Dephospho-CoA kinase is the enzyme that carries out the last step of coenzyme A synthesis. The site considered here is a broad, highly charged surface made of several helices, the loops between them and a little strand. The binder was a nanobody, numbered sequentially along its chain rather than by an antibody scheme. All structures and effects below are computational: each outcome came from a prediction, not from an experiment.

The target sequence: MIIGITGKNAAGKGELAEHLKSKGFVYFSLSDALRDEATKQGLDHSRDVLIKLGTEIRGKFGNGILAVKINEKISKLQNKDIVVDSIRNPGEIEELRKNDGFILIGVHTDSKIRFERLLNRGRTGDSKTFEEFEEHEKKENNDEGSGQQLDKCMGLVDKIINSNGTIEEANDGLDLYLDSLENQ

The starting nanobody: QVQLQESGGGLVQPGGSLRLSCSASGSFFSNYNMGWYRQALGKQRELVANIGSSGNPTYIDSVKGRFTISRDNAKNMVYLQMNSLKPEDTAVYFCNAEDSDDVYDEYYREYWGQGTQVTVSS

Predicted starting complex, target first:
């Protein structure tokens, strides 16, 4: 089984990914494809270097290039359940759907709850108010130039898991959905 | 807030070994991007090794085959096993954490330890 996870920051993706890893899923992040490419080019893994590299390779090879590289890693595995995280544009989804039976999960949490989670973690950046946070996200999640199109990705998912409540509720919702697929 | 604490530095002869440790506080450690950096006297800080949430390590060329980065998610620990040490490896070694493995997570935070001195001399 190959599961992709997409969703906005602080929506609960990390919790669901951790839940799947606890069930024996092999975890990949599309950001790891950037780190591998940077290593191949003799570049360091600082965030600014990785972002610049990502822009360059998406410009040269298309917005799905990170998923192409992760598919190469997946092809070396046999009989493994796999979770792919950090899916942020439709081109990446297109590439991952080349895997037979690929399932894309969208994790949704209301923006106010996500802002509160970021506040509790000390991770709101320059956004001091919820309104600033919300305006900033609209700009960033539809930036085709950066390859970040989370709103479009959420429109392409196979299932939305709501994560407004507890971690346990979201994990149970995912388990119920996956069990329904295996019993068909 | 994540807090990082390094240990295991010291003085060692060429060809010797050291194991650096870094303890990290924080929730969801298994999803952090962890790394070791070093700064030699008069030089810029440079990446040595990185290990993301996938557990797949990466290394700069000068340490490949000699250094091994690993992580223990149950203990919130990252290690750097340094073998076949050379005088050129002399530096302050810093543990680094990013509290998201996603490079494009603009709300991530980056954390640094205080550093541990490694000195390789005859």
């Amino acid at each position: 089984m190959i599961i992709g996870i997409t969703g906005k920051n602080a929506a609960g993706k990390g919790e669901l990914a951790e839940h799947l890893k606890s069930k024996g899923f092999v975890y990949f992040s599309l950001s790891d494809a950037l780190r591998d490419e940077a290593t191949k080019q003799g570049l360091d893994h600082s965030r600014d270097v990785l972002i610049k590299l990502g822009t360059e390779i998406r410009g040269k090879f298309g917005n799905g290039i990170l998923a192409v590289k992760i598919n190469e890693k997946i092809s070396k595995l046999q009989n493994k359940d796999i979770v792919v995280d950090s899916i942020r544009n439709p081109g990446e989804i297109e590439e991952l759907r080349k895997n037979d039976g690929f399932i894309l999960i969208g994790v949704h949490t209301d923006s106010k709850i996500r802002f509160e989670r970021l506040l509790n973690r000390g991770r709101t950046g320059d956004s001091k108010t919820f309104e600033e946070f919300e305006e900033h996200e609209k700009k960033e999640n539809n930036d085709e130039g950066s390859g970040q199109q989370l709103d479009k990705c959420m429109g392409l998912v196979d299932k939305i898991i709501n994560s407004n409540g507890t971690i346990e509720e979201a994990n149970d919702g995912l388990d119920l959905y996956l069990d329904s697929l295996e019993n068909q | 807030q994540v807090q990082l604490q390094e240990s295991g530095g010291g003085l060692v002869q060429p060809g010797g070994s050291l194991r650096l440790s870094c303890s990290a506080s924080g929730s969801f450690f298994s999803n952090y991007n962890m790394g070791w950096y070093r700064q030699a006297l008069g030089k810029q800080r440079e990446l040595v090794a990185n290990i993301g949430s996938s557990g797949n390590p990466t290394y700069i060329d000068s340490v490949k085959g000699r250094f091994t980065i690993s992580r223990d998610n149950a203990k919130n620990m990252v290690y750097l096993q340094m073998n076949s040490l050379k005088p050129e490896d002399t530096a302050v070694y810093f543990c680094n954490a990013e509290d998201s493995d996603d490079v494009y997570d603009e709300y991530y935070r980056e954390y640094w330890g205080q550093g541990t001195q490694v000195t390789v001399s005859s």

At the start, the binder's CDR1 lay by target E15 and E18, and CDR2 by target Y27, D32 and H45. The acidic CDR3 reached among target arginines R35, R47, R88 and R123. A script chose the mutations, and each trial was compared with the parent sequence, meaning the best design up to that point.

Trial 1 made the CDR3 mutation Y107D, and predicted affinity fell. The tyrosine had nestled against target N9, L118, T124, F133 and H136. Aspartate kept the backbone hydrogen bond to target R123 and formed a hydrogen bond to N9, but it gave up the ring's packing, which probably cost more than the new bond returned.

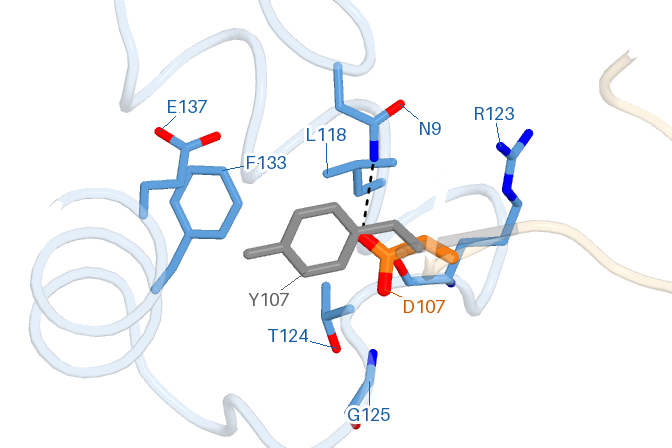
Y107D among target N9, L118, R123, T124 and F133, with the old side chain gray, the new one orange and target residues blue. The close-ups each come from a single predicted structure, whose polar contacts are dashed; the text counts only contacts that most of the models share.

With N33S+S54D+E98Q+Y107D in trial 2, predicted affinity rose. In CDR2, D54 traded a hydrogen bond to target D32 for a salt bridge with target K73, despite having acidic D32 and D36 nearby. Binder Q98 hydrogen-bonded to target R35 and the H45 backbone, where the glutamate had made little contact. Binder S33 stayed against R35, and D107 rested on target L118 and R123. Since Y107D alone had been unfavorable, the gain likely depended on its companions. All four were carried forward.

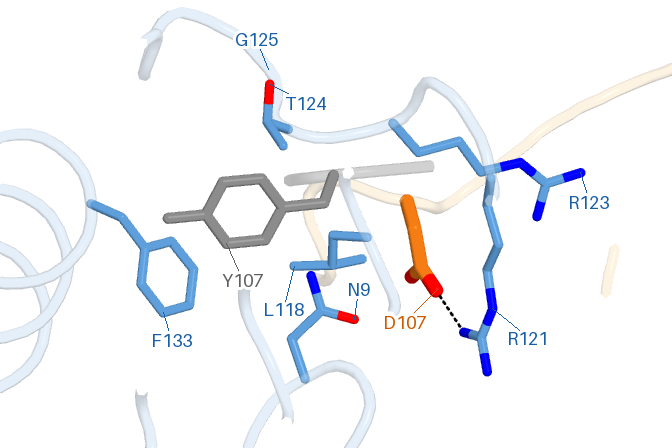
Y107D beside target L118, R121 and R123.

Trial 3, S33E+D99I+D107G, sent predicted affinity sharply down. In the parent sequence, S33 and the D99 backbone had met target R35, while D107 lay against target L118 and R123. The variant could not be placed reliably on the target, so its contacts offered no explanation.

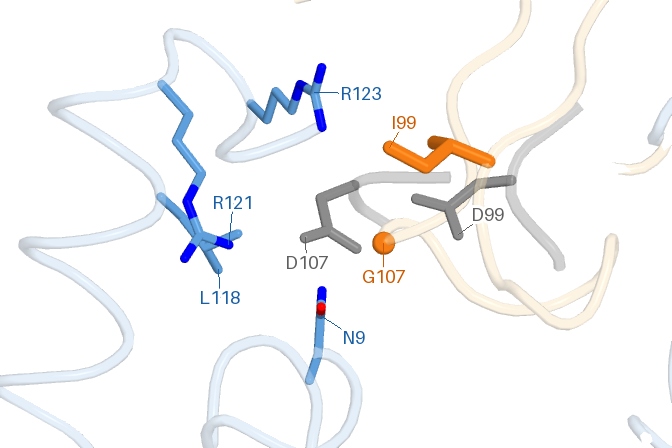
D107G and D99I, laid onto the earlier design's pose, with target N9, L118, R121 and R123.

In trial 4, F28D+S53H+D54Y+Y59G produced a large fall in predicted affinity. Binder F28 in CDR1 had covered target E15 and E18, whereas aspartate, a poor match for those acids, found no consistent partner. Binder H53 lacked the serine's hydrogen bonds to target D32, and Y54 moved to target K21 and Y27, abandoning the K73 salt bridge. Position 59 stayed peripheral. Weaker anchoring of both loops was a plausible cause.

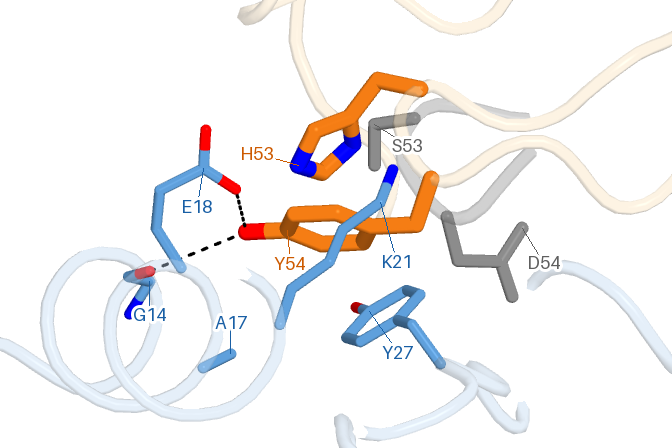
D54Y and S53H near target E18, K21 and Y27, with the old binder laid onto the new pose.

Trial 5 combined G52A+S53D+V103I, and predicted affinity dropped steeply. No trustworthy complex emerged. Binder G52 had only grazed target D32, but S53 had hydrogen-bonded to it, so an aspartate there may have set acid against acid. Binder V103 had sat against target L50, and whether isoleucine fitted remained unknown.

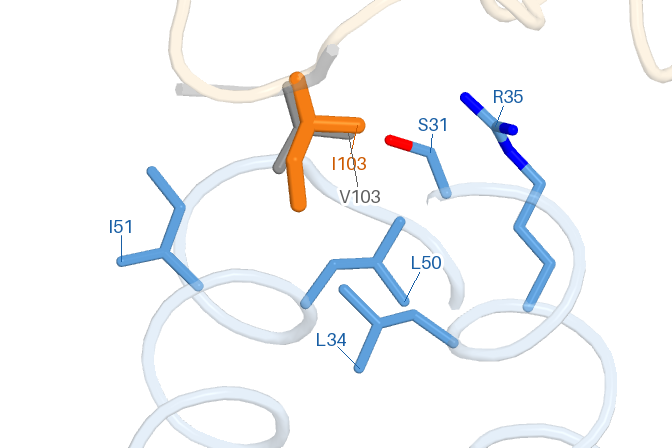
V103I with target S31, L34, R35, L50 and I51.

For S33F+G52E+D54G+E106D, in trial 6, predicted affinity fell a long way, and the binding geometry was again uncertain. The mutations put a bulky ring where the binder met target R35, added an acid near target D32, removed the partner of target K73 and shortened an acid near target E140. Any of these could have contributed.

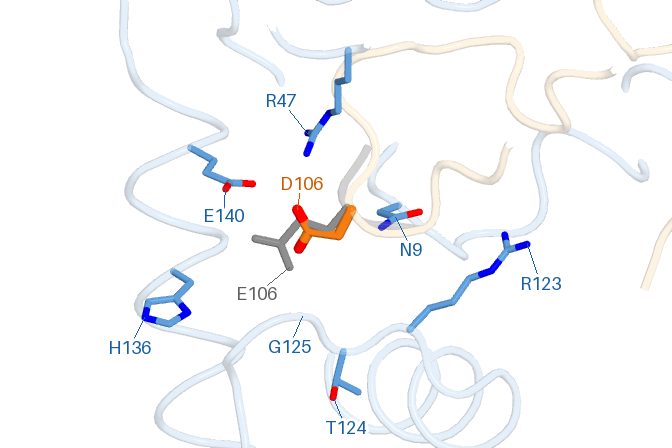
E106D with target R123, H136 and E140.

Trial 7 tested N56A+D102E+Y111R and lowered predicted affinity. Binder A56 could not make the asparagine's hydrogen bond to target D36. The longer E102 paired with target R123 instead of R88, although binder D101 picked up salt bridges with R88 and K13. At binder position 111, a hydrogen bond to R123 gave way to a probably repulsive meeting of two arginines.

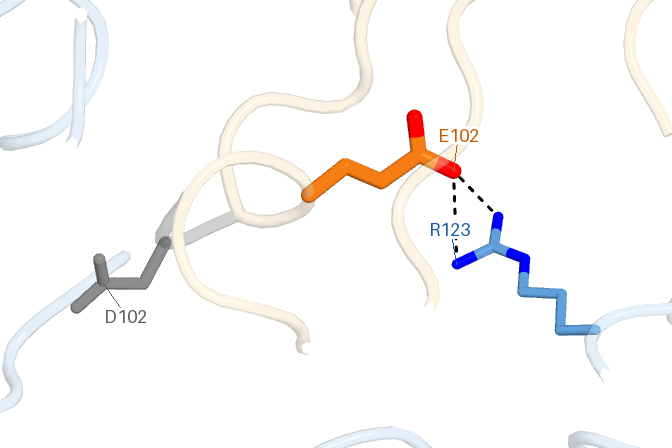
D102E and target R123, with the old binder laid onto the new pose.

Trial 8 was the single CDR3 mutation Y108F, and predicted affinity rose. Both rings lay against target R47, a familiar pairing of aromatic and arginine side chains. Only a hydroxyl was removed, and the contacts did not reveal why that helped. F108 joined the parent sequence.

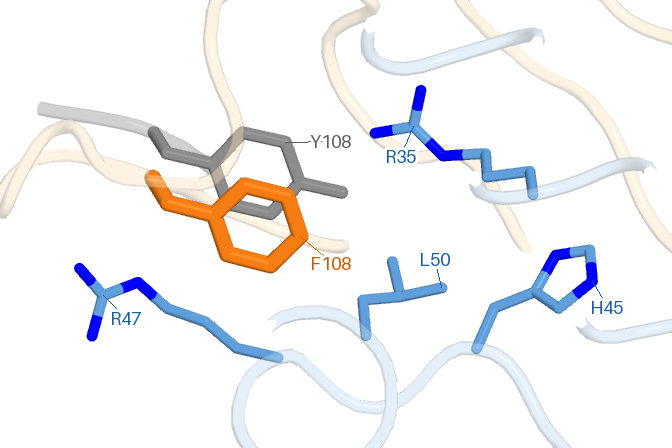
Y108F beside target R35, H45, R47 and L50.

S33T+N56R+R109S followed in trial 9, with a large drop in predicted affinity. Binder R56 lost the hydrogen bond to target D36 and brought a positive charge against target K73. Binder T33 gained a hydrogen bond to target D32, but S53 lost its own bonds to that residue. Binder S109 hydrogen-bonded to target R123 and let go of the G122 backbone. The disturbance around CDR2 may have outweighed the new bonds.

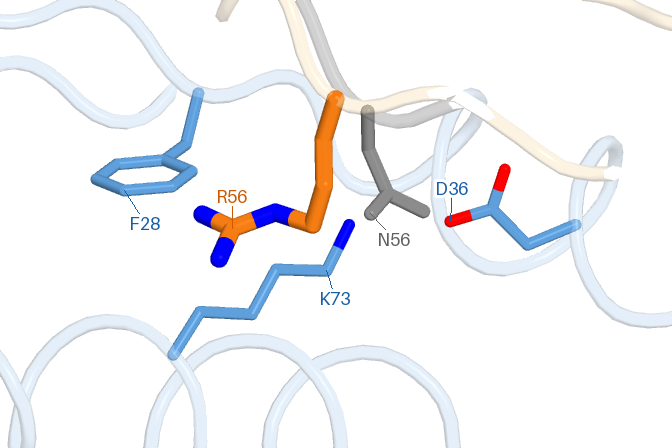
N56R with target F28, D36 and K73.

Trial 10 introduced S53P+D102E+V103G+F108L, and predicted affinity fell heavily. Proline has neither a hydroxyl nor a backbone NH, and binder P53 stayed against target D32 without hydrogen-bonding to it. Binder E102 lost the R88 salt bridge, while G103 gave up the valine's contact with target L50 and its backbone bonds to target S31 and R47. Binder L108 still reached R47. Both CDR2 and the CDR3 tip appeared to have loosened.

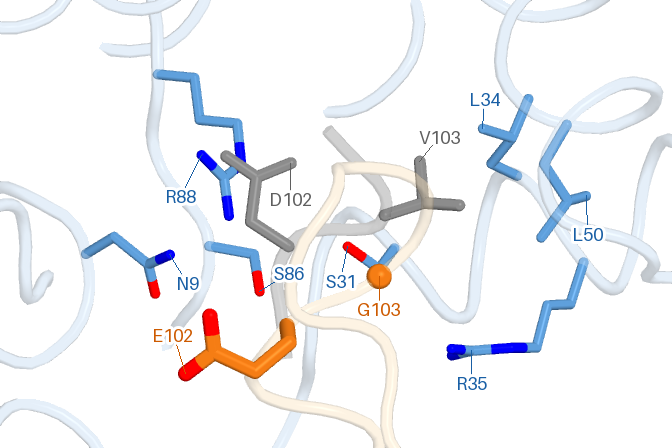
V103G and D102E with target S31, L34, L50, S86 and R88.

With G52A+N56T+D99N in trial 11, predicted affinity went up. The new methyl of binder A52 settled against target D32. Binder T56 switched from target D36 to K73, making a hydrogen bond and close contact, and binder D54 also came to rest against that lysine. Binder N99 kept the backbone bond to target R35 but lost a salt bridge with R123. A snugger CDR2 was a reasonable explanation, and all three mutations entered the parent sequence.

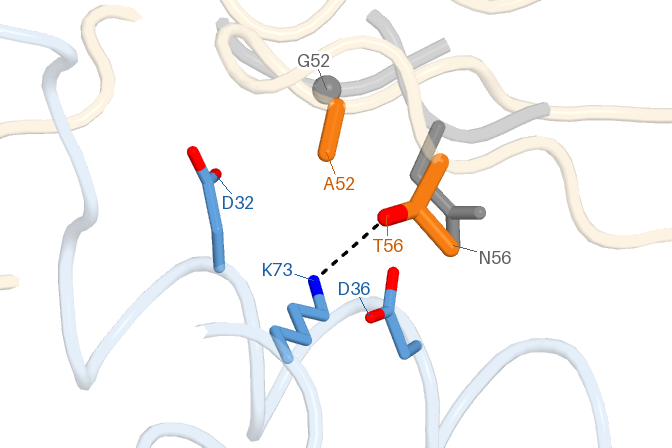
N56T and G52A with target D32, D36 and K73.

Predicted affinity declined with F28K+S100Y+D107T+R109Q in trial 12. Binder K28 formed a salt bridge with target E15, and Q109 removed a positive charge beside target R123, both sensible on paper. However, Y100 exchanged the serine's hydrogen bonds to target S29 and D32 for packing against G14 and Y27. Binder T107 also lacked the salt bridges that D107 had by then formed with target R121 and R123. These polar losses may have dominated.

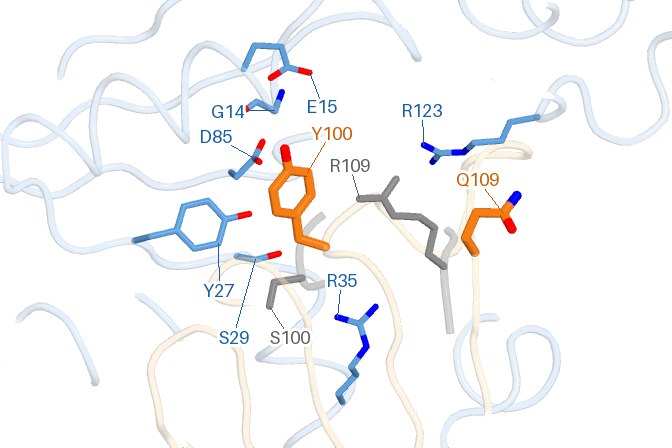
S100Y and R109Q with target G14, Y27, S29 and R123.

Trial 13, N31L+D54G+N99S, brought a steep fall in predicted affinity. Leucine could not reproduce the hydrogen bonds from binder N31 to target E18 and K21. Glycine at 54 lost target F28 and K73, and neighboring binder T56 let go of K73 too. Binder S99 no longer bonded to target R35. All three CDRs thus shed polar contacts, which probably accounted for the size of the fall.

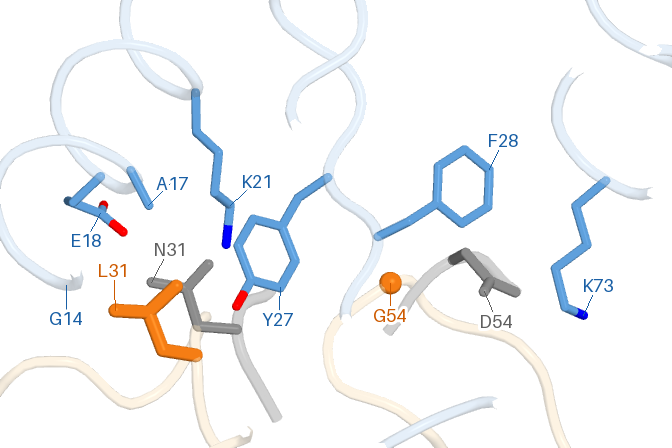
D54G and N31L with target E18, K21, F28 and K73.

In trial 14, S100M+Y104R+F108V cut predicted affinity sharply. Binder Y104 had lain against target I51, R88 and Q148, with a backbone bond to R47. Arginine made only glancing contacts there, as might be expected among target arginines. Binder M100 lost the hydrogen bond to target D32, and V108 no longer covered R47.

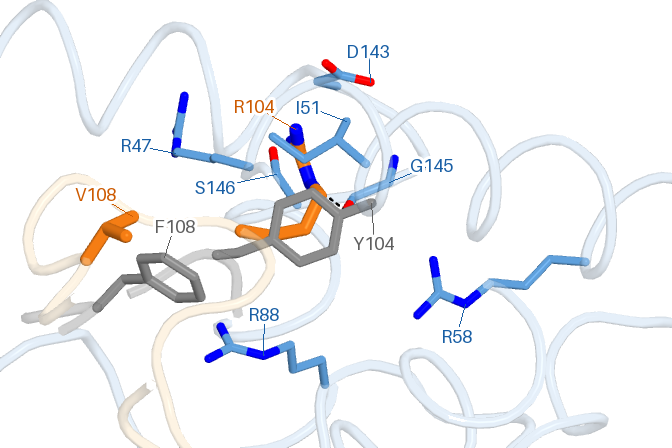
Y104R and F108V with target R47, I51, R58 and R88.

Trial 15 made F28S+D101G+E106P+F108Y, and predicted affinity held about level. Binder S28 lost touch with target E18, and binder D105 lost its salt bridge with K13. In return, G101 removed an acid near target D85, P106 lay against target N9 and L118, and Y108 added a hydrogen bond to R35. Gains and losses may have cancelled, and the parent sequence was kept.

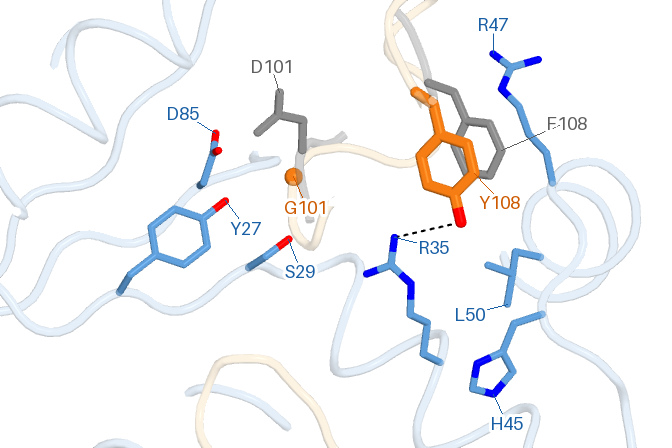
D101G and F108Y with target S29, R35, R47 and D85.

T56A alone, in trial 16, reduced predicted affinity. Alanine had neither the hydroxyl nor the reach that let threonine engage target K73, and binder D54 also lost its close packing with that lysine. As the only mutation, it gave direct evidence that T56 contributed, most likely through K73.

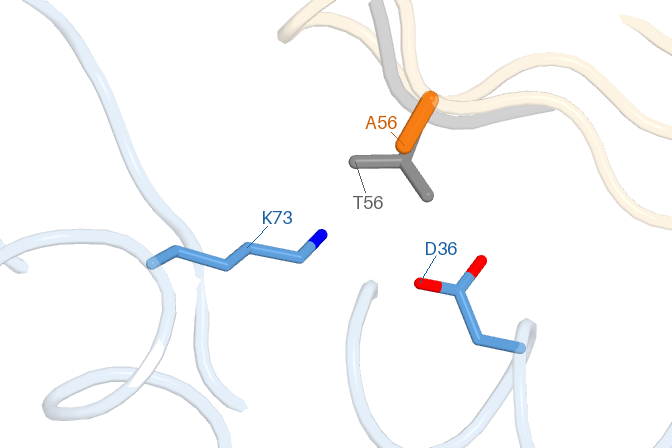
T56A beside target D36 and K73.

Trial 17 brought together D54N+T56F+T58S+Y104E, and predicted affinity fell. Both of the binder's links to target K73 vanished, as N54 turned to the target Y27 backbone and F56 to target F28. Binder S58 lost the threonine's hydrogen bond to target T39. In CDR3, E104 kept contact with target I51 and R47 and formed a salt bridge with R58, apparently too little to offset the losses.

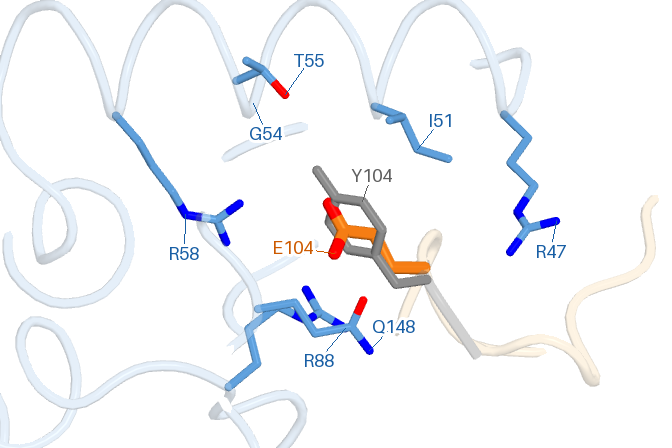
Y104E with target R47, I51, R58 and R88.

With S33V+A52Y+F108A+R109W in trial 18, predicted affinity fell markedly. Binder V33 met target R35, Y52 hydrogen-bonded to target D36, and W109 took over contact with target R47 as A108 shifted to R123. Meanwhile, binder N31 lost its bond to target E18, and framework Y37 lost target D44 and H45. The large rings may have displaced the binder, though the contacts did not clearly explain so large a fall.

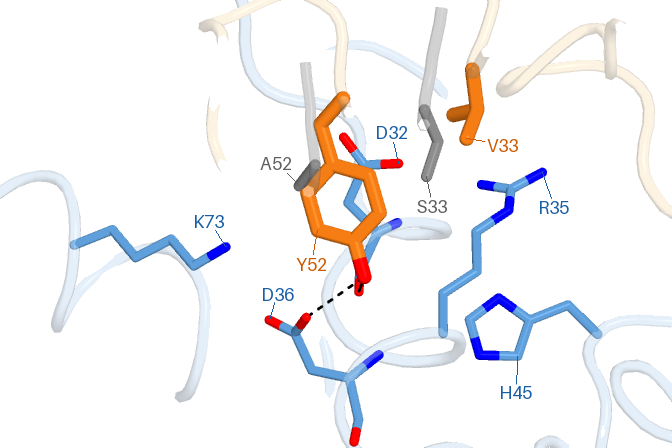
A52Y and S33V with target D32, R35, D36 and H45.

The best design overall was the one from trial 11, carrying N33S+G52A+S54D+N56T+E98Q+D99N+Y107D+Y108F. Its predicted affinity was far above that of the starting nanobody, and its interface was modelled with confidence.

The final sequence: QVQLQESGGGLVQPGGSLRLSCSASGSFFSNYSMGWYRQALGKQRELVANIASDGTPTYIDSVKGRFTISRDNAKNMVYLQMNSLKPEDTAVYFCNAQNSDDVYDEDFREYWGQGTQVTVSS

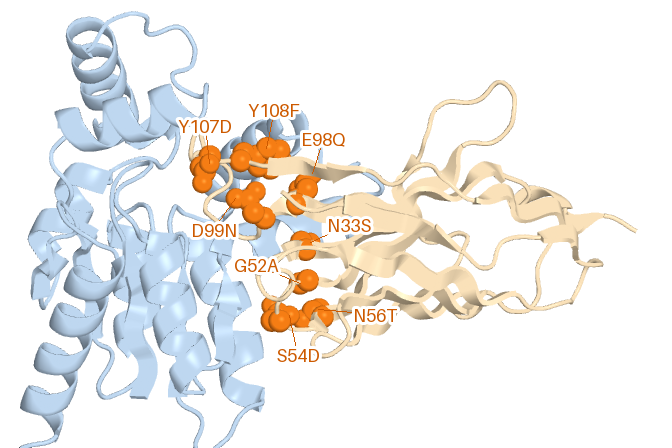
The whole final complex, with the target pale blue, the binder pale orange and side chains that differ from the start as orange spheres.

For this target, the predictions favored a compact, mostly polar CDR2: alanine at 52 and serine at 53 against target D32, aspartate at 54 and threonine at 56 holding target K73, and threonine at 58 by target T39. Binder N31 added hydrogen bonds to target E18 and K21, while framework Y37 and L47 covered target D44 and H45.

In CDR3, the favored design used neutral polar residues at 98 to 100 to meet target R35, H45 and D32, and aspartates at 102, 105 and 107 to meet R88, K13 and R121 with R123. Valine at 103 and aromatic rings at 104 and 108 supplied packing around target L50, I51 and R47. Single mutations supported T56 and F108 directly, whereas D107 was favored only alongside other changes.

The predictions disfavored variants that placed positive charges beside target K73 or the arginines, added acids or bulky rings at binder positions 52 and 53, broke the links to K73, or trimmed the side chains at 103 and 108. Most of these changes came in groups, so they are best read as patterns rather than verdicts on individual residues.